# Mutating a nanobody against a Megamimivirinae ankyrin repeat protein

The target was an ankyrin repeat protein from Megamimivirinae.

Target sequence: MDNNFDIIFQLVQNKFLDIDIDKDEIKLIFNEFSCEDNIELLVDKISYKWINDKFYDLYSSSKDVTIYLKYIDVNYDEGINILLACQNNDIEMLEKLLNLKPSIDLSDILASSLHKGNLDQVKMLMSYGADPSKIGPYTTAFFNHKHITLFLLEHERAQDFFGEKYACYKNEFNL

Starting nanobody, numbered sequentially along the chain: DVQLVESGGGLVQPGGSLRLSCAASESISGIRTLAWYRQGPGEQRELVAVIRNKGDTIYADSVKGRFTISRDNAKNMVYLLMSNLRPEDTAVYYCNRLNGGPWGQGTQVTVSS

Modelled complex:
Amino acid sequence: MDNNFDIIFQLVQNKFLDIDIDKDEIKLIFNEFSCEDNIELLVDKISYKWINDKFYDLYSSSKDVTIYLKYIDVNYDEGINILLACQNNDIEMLEKLLNLKPSIDLSDILASSLHKGNLDQVKMLMSYGADPSKIGPYTTAFFNHKHITLFLLEHERAQDFFGEKYACYKNEFNL
Amino acid sequence: DVQLVESGGGLVQPGGSLRLSCAASESISGIRTLAWYRQGPGEQRELVAVIRNKGDTIYADSVKGRFTISRDNAKNMVYLLMSNLRPEDTAVYYCNRLNGGPWGQGTQVTVSS
């Protein structure tokens, strides 16, 4: 068992050569999968869990994580890294993450960008499927930013976005 | 399914402080992301704060520097410490997993002089 762990740790480390992997972190994950006898499958499961657990920490520490994007599940932790990219106003990383085609509901992340008044983020999230109508027709406080309100009012789905408030906002902006 | 029950809301003056609590029916140590949301009258729900099981946090710009989310996995609790409260913080506050399913009843916070 201990000899197998040392081999497994080295194989995991070899996948991520630019990172000094904490052996204790790998040991904890190894113990979660202790029933798996296939070494290659075990290494893959451990590597997947470790890099997805670690990606947030690496990105938060200002490391260039672009080379690790091919190893992550963008839906991991309900898209926490997409939210972090928005929080950091990192439009380049946001685009890279969205290009991984997340399947999660982007509504909370879109709502965050709407509250910030960041039109570039709003446009990007919408172009990748985020839907303002899922945020709800009660969004008047979220749209305190006139440039975003105008952008959404001019959209073909504006009535869906604003619901009962659509006529009011349209009149306010002389549309 | 873990049930999350919010408490600790109330009436508070502007500039005041309040601590919200969220009690889980089961262990939260396996729940990787937990969050506080709020919804004002006639408003859509806003994501306020997120906490990972490792303790990392993300805050909405509207509350950054004033609110602190924390979690106590041993007690199965999530907390939101709110300080320097403003009338615009008036809302029903909800605890859930990030992008989680069904919502509890929430806890009302009213900031009024």
């Amino acid at each position: 068992m201990d000899n197998n762990f040392d081999i497994i740790f080295q194989l995991v480390q070899n996948k991520f050569l630019d990172i000094d992997i904490d052996k204790d972190e790998i040991k904890l994950i190894f113990n979660e999968f202790s029933c798996e006898d296939n070494i290659e499958l075990l290494v893959d499961k451990i590597s997947y869990k470790w890099i997805n657990d670690k990606f947030y920490d690496l990105y938060s520490s200002s490391k260039d994580v672009t080379i690790y994007l091919k190893y992550i599940d963008v839906n991991y932790d309900e898209g926490i890294n997409i939210l972090l990219a928005c929080q950091n106003n990192d439009i380049e990383m946001l685009e890279k993450l969205l290009n991984l085609k997340p399947s999660i509901d982007l509504s909370d992340i879109l709502a965050s960008s709407l509250h910030k008044g960041n039109l570039d983020q709003v446009k990007m999230l919408m172009s990748y499927g985020a839907d303002p109508s899922k945020i709800g027709p009660y969004t008047t406080a979220f749209f305190n930013h006139k440039h975003i309100t105008l952008f959404l009012l001019e959209h073909e789905r504006a009535q869906d976005f604003f619901g009962e408030k659509y006529a009011c906002y349209k009149n306010e902006f002389n549309l | 399914d873990v049930q999350l029950v919010e408490s600790g809301g109330g009436l508070v003056q502007p500039g005041g402080s309040l601590r919200l609590s969220c009690a889980a029916s089961e262990s939260i140590s396996g729940i990787r992301t937990l969050a506080w949301y709020r919804q004002g009258p006639g408003e859509q729900r806003e994501l306020v704060a997120v906490i990972r099981n490792k303790g990392d946090t993300i805050y909405a710009d509207s509350v950054k520097g004033r609110f602190t989310i924390s979690r106590d996995n041993a007690k199965n609790m999530v907390y939101l410490l709110m300080s320097n409260l403003r009338p615009e913080d008036t809302a029903v506050y909800y605890c859930n997993r990030l992008n989680g399913g069904p919502w509890g009843q929430g806890t009302q916070v009213t900031v009024s002089s």

All structures and binding effects here were computed, not measured, and may be mistaken.

1. The first round combined R32V in CDR1 with R52D in CDR2. Both arginines formed salt bridges to the target, Arg32 with Asp53 and Asp77, and Arg52 with Asp57 and Asp77. The variant was predicted to grip far more loosely than the starting design, which remained the reference. No reliable pose emerged, probably because the pair stripped positive charge from an acidic patch and put a carboxylate there.

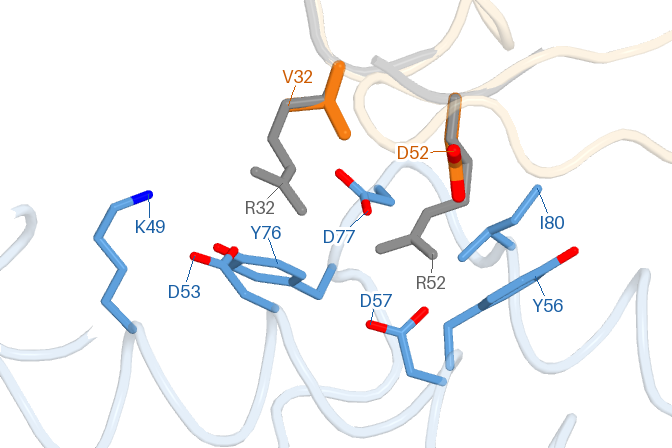
R32V and R52D laid onto the earlier pose near target Asp53, Asp57 and Asp77, with old side chains gray, new ones orange and target residues blue. These views use one predicted model apiece and draw its polar contacts as dashes; the text follows the consensus of the predictions, so the two can differ.

2. N99Q and G101R both lay in CDR3, where Asn99 hydrogen-bonded to the backbone of target Glu78 and Gly101 made no steady contact. Predicted affinity went up, and the pair became part of the reference. Gln99 rested against Glu78 and reached the backbone of target Asp105, while Arg101 formed a salt bridge with Asp105. Extra reach and complementary charge could each have helped.

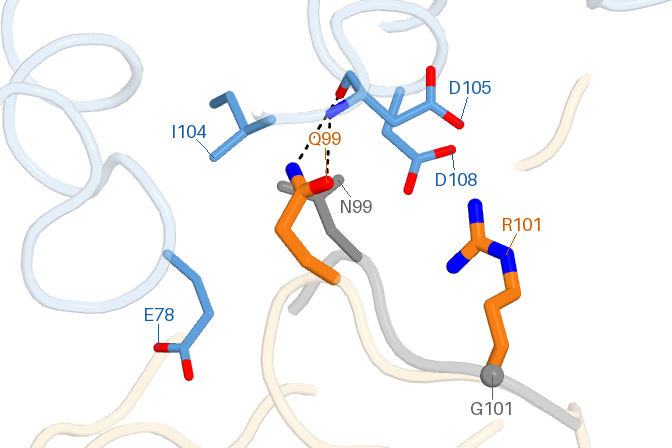
N99Q and G101R with target Glu78, Asp105 and Asp108.

3. Next came D56E and Y59D in CDR2. Binder Asp56 lay against target Tyr56, close to the like charge of Asp57, and binder Tyr59 made a backbone hydrogen bond to target Gln87. The modelled hold was looser than the reference's, so both were dropped. Glu56 kept the same unfavorable neighbor, Asp59 only grazed Gln87, and binder Arg32 lost a hydrogen bond to target Tyr76. Adding negative charge near an acidic surface may also have hurt.

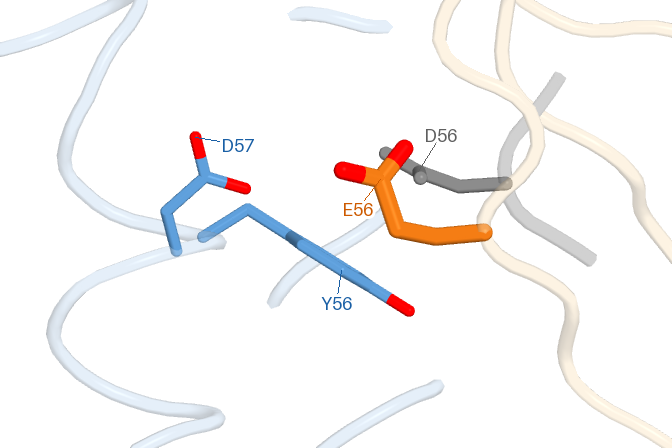
D56E beside target Tyr56 and Asp57.

4. T33K in CDR1 was paired with I58Y in CDR2. Thr33 touched target Asp77 and hydrogen-bonded to Glu78, while Ile58 sat against target Ile80, Leu83 and Gln87. The variant was expected to fall far short of the reference and was discarded. It could not be placed with confidence. Lysine suited the local charge, so crowding by either larger side chain seemed a likelier cause.

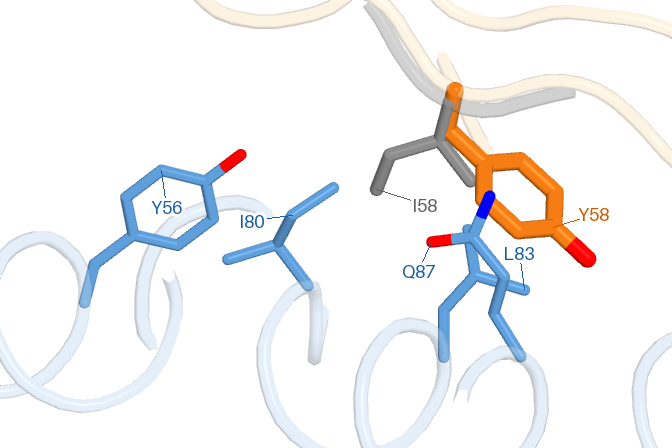
I58Y laid onto the earlier pose near target Ile80, Leu83 and Gln87.

5. I58Y, at the same largely hydrophobic patch, was then combined with R32I. Arg32 had a hydrogen bond to target Tyr76 and a salt bridge to Asp77. Predicted affinity was greatly diminished, and the reference stood. With no dependable pose, I could only infer that isoleucine lacked a needed polar group or that tyrosine fitted poorly.

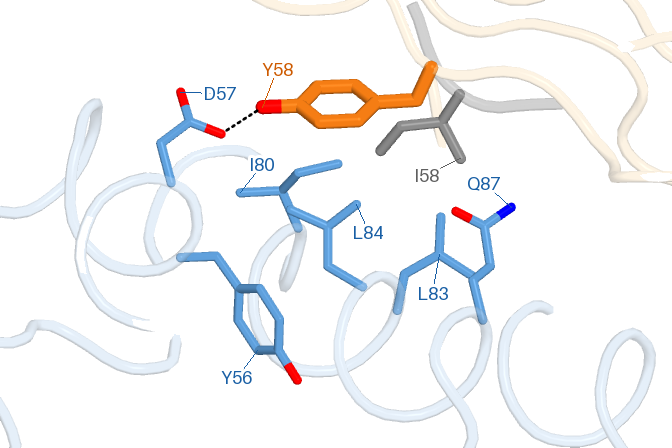
I58Y with target Tyr56, Ile80, Leu83 and Gln87.

6. T33D alone changed the threonine that contacted target Asp77 and Glu78. The computed verdict was strongly unfavorable, and threonine stayed. No convincing complex formed in the model, plausibly because the new carboxylate was repelled by those acidic neighbors.

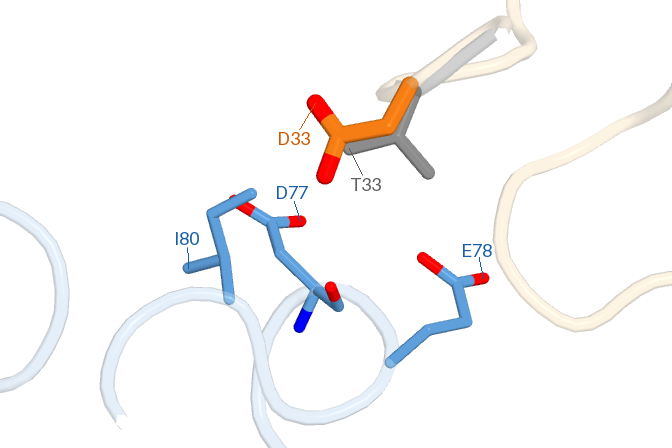
T33D laid onto the earlier pose near target Asp77, Glu78 and Ile80.

7. T33H and R52Y replaced that threonine and the arginine that leaned on target Tyr56 and paired with Asp77. The variant was predicted to grip much more loosely than the reference and was set aside. Its pose was uncertain. Tyrosine could not supply the salt bridge, and histidine may have been too bulky, but the effects could not be separated.

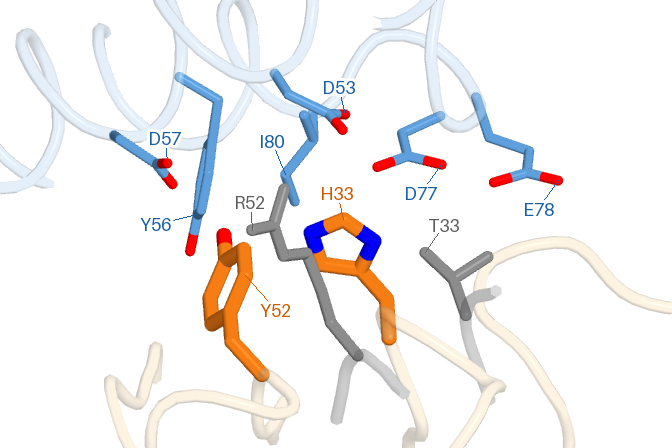
R52Y and T33H with target Tyr56, Asp57, Asp77 and Glu78.

8. R52V tested the arginine's contacts with target Tyr56 and Asp77 in isolation. Predicted affinity fell steeply, so Arg52 was kept. The model found no settled binding mode, presumably because valine offered neither the reach nor the charge.

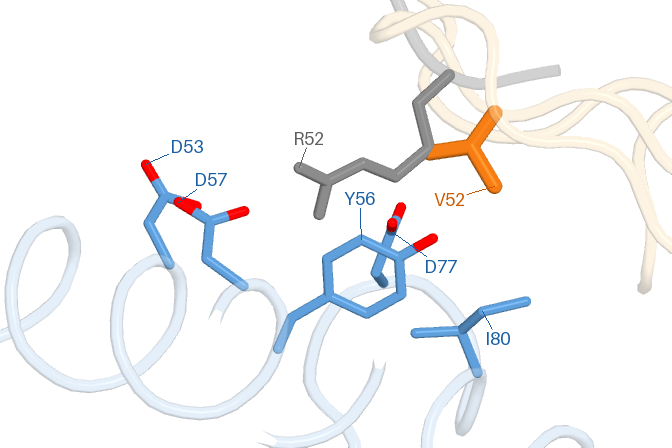
R52V with target Tyr56, Asp57 and Asp77.

9. D56N and I58V altered the aspartate near target Tyr56 and Asp57 and the isoleucine against target Ile80, Leu83 and Gln87. Judged against the reference, the modelled hold was far looser, and neither was retained. There was no trustworthy pose. Asparagine should have eased charge repulsion, so the shorter valine may have underfilled the hydrophobic patch, though either mutation could have been responsible.

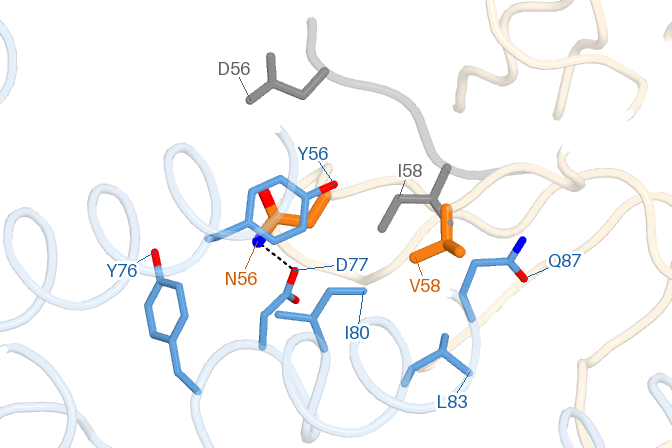
I58V and D56N with target Tyr56, Ile80, Leu83 and Gln87.

10. R52K exchanged one basic residue for another beside target Tyr56 and Asp77. The variant was expected to bind far more weakly than the reference and was not kept. Its placement was unresolved, which suggested that charge alone was insufficient. Arginine's flat guanidinium can lie against an aromatic ring while hydrogen-bonding to carboxylates, something lysine imitates poorly.

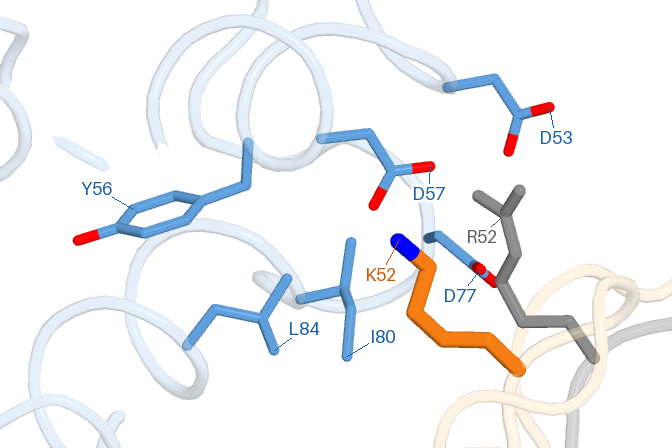
R52K with target Asp53, Tyr56, Asp57 and Asp77.

11. R52Y was tried with R101Y, replacing the arginines that bridged to target Asp77 and Asp105, respectively. Computed affinity was sharply reduced, leaving the reference unchanged. No credible pose remained. Losing both charges was a likely cause, but since other changes at position 52 had been damaging alone, this said little about Arg101.

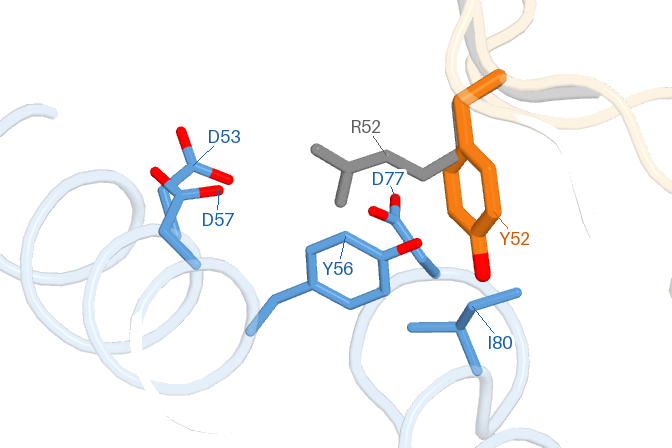
R52Y laid onto the earlier pose near target Tyr56, Asp57 and Asp77.

12. L98F changed a CDR3 leucine that touched target Glu78 and Leu83. The predicted effect was favorable, and this variant became the reference. Phe98 kept those contacts and added target Ile80, so the ring probably filled the hydrophobic patch better. Polar contacts shifted too: binder Arg52 gained a salt bridge to target Asp53 and Gln99 a hydrogen bond to the Glu78 backbone, while Arg32 lost its bridge to Asp77.

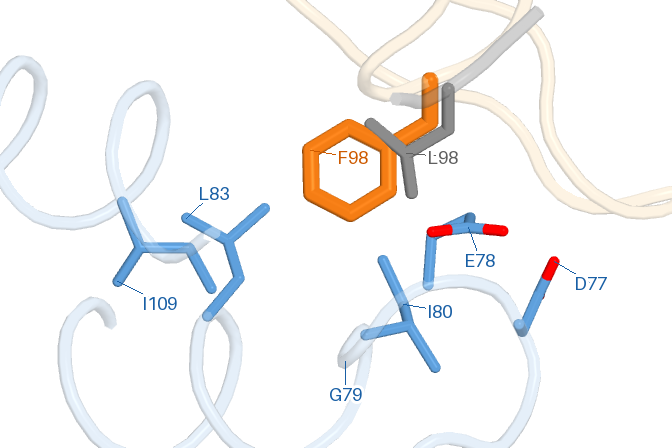
L98F with target Glu78, Ile80, Leu83 and Ile109.

13. R32N was combined with T57A in CDR2. Arg32 now merely rested against target Tyr76 and Asp77, and binder Thr57 had no steady contact. The variant was predicted to grip more tightly than the reference and replaced it. Asn32 hydrogen-bonded to Asp77, and binder Thr33 traded its hydrogen bond to Asp77 for close contact with Asp77 and Ile80. Ala57 made no steady contact either. A compact polar residue apparently served at position 32, although an indirect contribution from alanine remained possible.

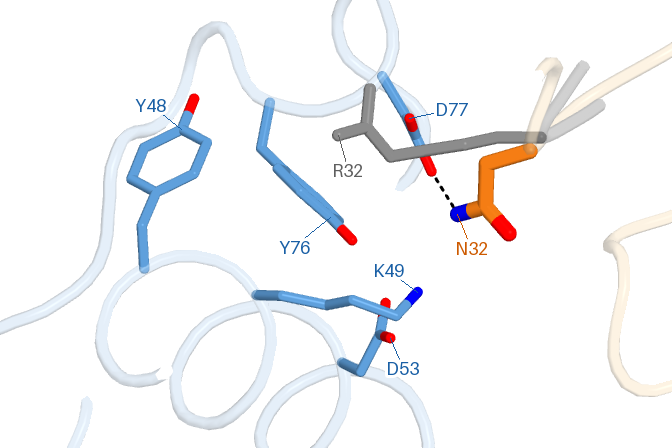
R32N with target Lys49, Asp53, Tyr76 and Asp77.

14. R52K was paired with F98R. Arg52 by now bridged to target Asp53 and Asp57 beside Tyr56, and Phe98 contacted target Glu78, Ile80, Leu83 and Ile109. Predicted affinity dropped a long way, and both were rejected. Lys52 paired with Asp77 instead. Arg98 bonded to the Glu78 backbone and bridged to Asp108 but gave up the hydrophobic contacts. The new salt bridges seemingly could not make up for what was lost.

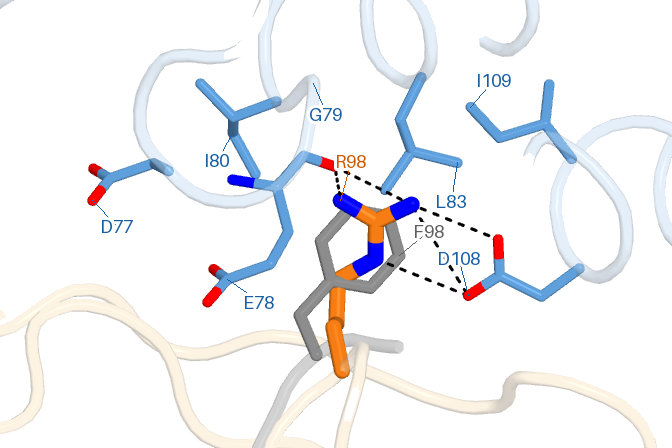
F98R with target Glu78, Ile80, Leu83 and Asp108.

15. I58F and Q99I came next. Ile58 lay against target Tyr56, Leu83, Leu84 and Gln87, while Gln99 hydrogen-bonded to the backbones of target Glu78, Asp105 and Asp108. The modelled hold was much looser than the reference's, and neither was carried forward. The pose was indeterminate. Isoleucine has no amide for side-chain hydrogen bonds, and phenylalanine may have crowded its site.

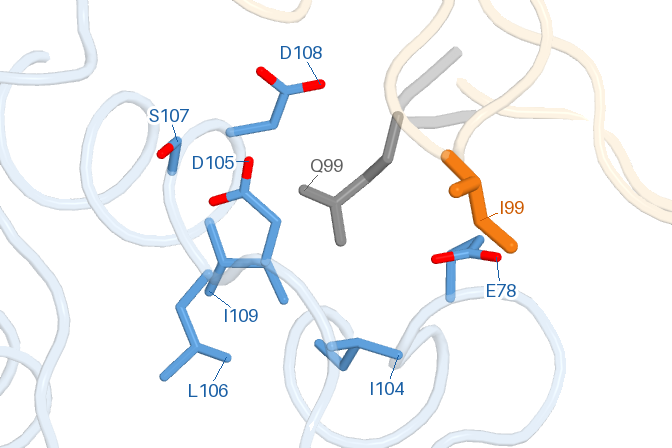
Q99I laid onto the earlier pose near target Glu78, Asp105 and Asp108.

16. R52W and D56M replaced the arginine bridging to target Asp53 and Asp57 and the aspartate now hydrogen-bonded to target Tyr56. The variant was expected to fall far below the reference and was dropped. It had no well-defined pose, probably because these largely hydrophobic residues could not reproduce the polar interactions.

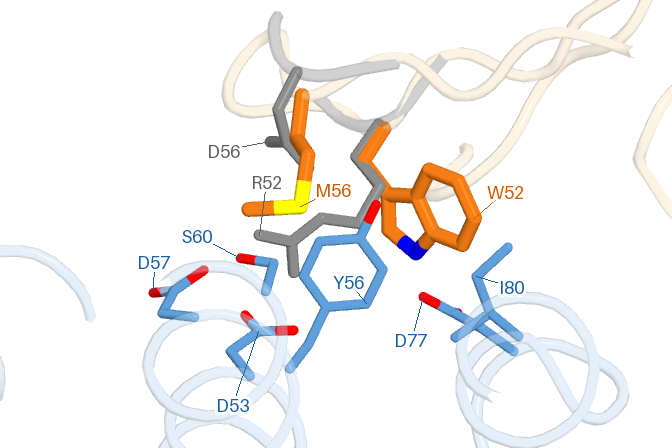
R52W and D56M laid onto the earlier pose near target Asp53, Tyr56 and Asp57.

17. V50I in CDR2 accompanied F98L. Val50 only brushed target Ile80 and Leu83, whereas Phe98 contacted both, along with Glu78 and Ile109. Predicted affinity was diminished, and the reference was kept. Ile50 met Ile80, but Leu98 did not reach Ile109, and binder Tyr37 lost its hold on target Asp108. This fitted the preference for phenylalanine in round 12, though V50I may have contributed.

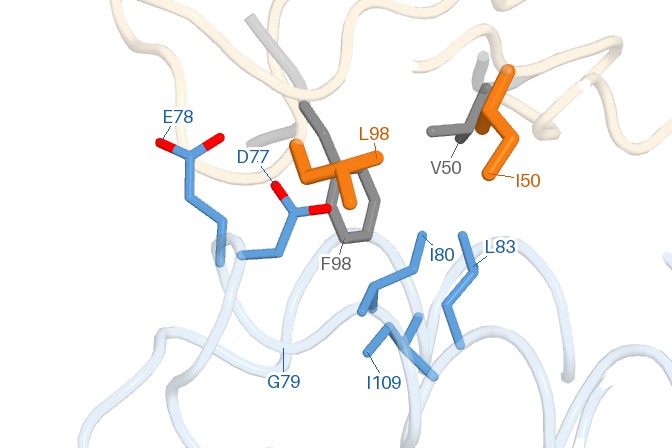
F98L and V50I with target Glu78, Ile80, Leu83 and Ile109.

The best design was that of round 13, carrying R32N, T57A, L98F, N99Q and G101R. It had a confidently modelled interface and was predicted to bind far better than the start.

Final sequence: DVQLVESGGGLVQPGGSLRLSCAASESISGINTLAWYRQGPGEQRELVAVIRNKGDAIYADSVKGRFTISRDNAKNMVYLLMSNLRPEDTAVYYCNRFQGRPWGQGTQVTVSS

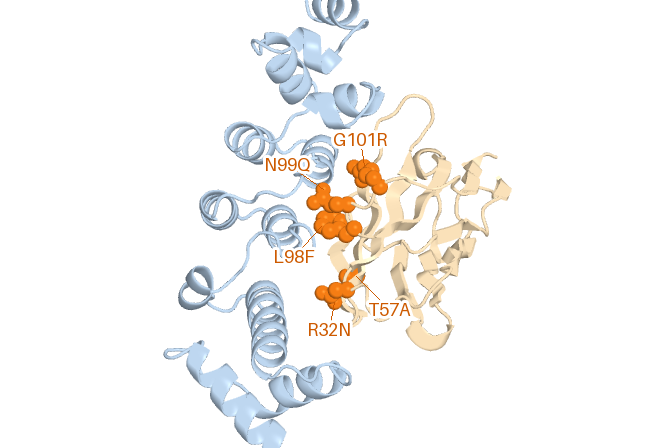
The final complex, with the target pale blue, the binder pale orange and side chains that differ from the start as orange spheres.

For this target, the predictions favored hydrophobic contact at Ile80 and Leu83, flanked by polar and basic groups facing its acidic residues. Binder position 52 needed arginine, which finally engaged target Asp53, Asp57 and Tyr56, with Lys54 also pairing with Asp57. Position 98 preferred phenylalanine to leucine. Gln99 bonded to target backbone and Arg101 ended up paired with target Asp108, though their benefit was seen only jointly. Small polar residues, Asn32 and Thr33, suited target Asp77. Ile58 and Asp56 were best left alone, on the evidence of paired mutations only. The framework also took part, with Tyr37 bonding to target Asp108, residues 43 to 46 meeting target His115, Thr139 and Thr140, and Leu47 touching Leu83.

The predictions argued most clearly against replacing Arg52, even with lysine, and against an acid at position 33. Less directly, they disfavored hydrophobic residues at 32 or 99, bulk at 33, resizing Ile58, and trading the ring at 98 for a charge.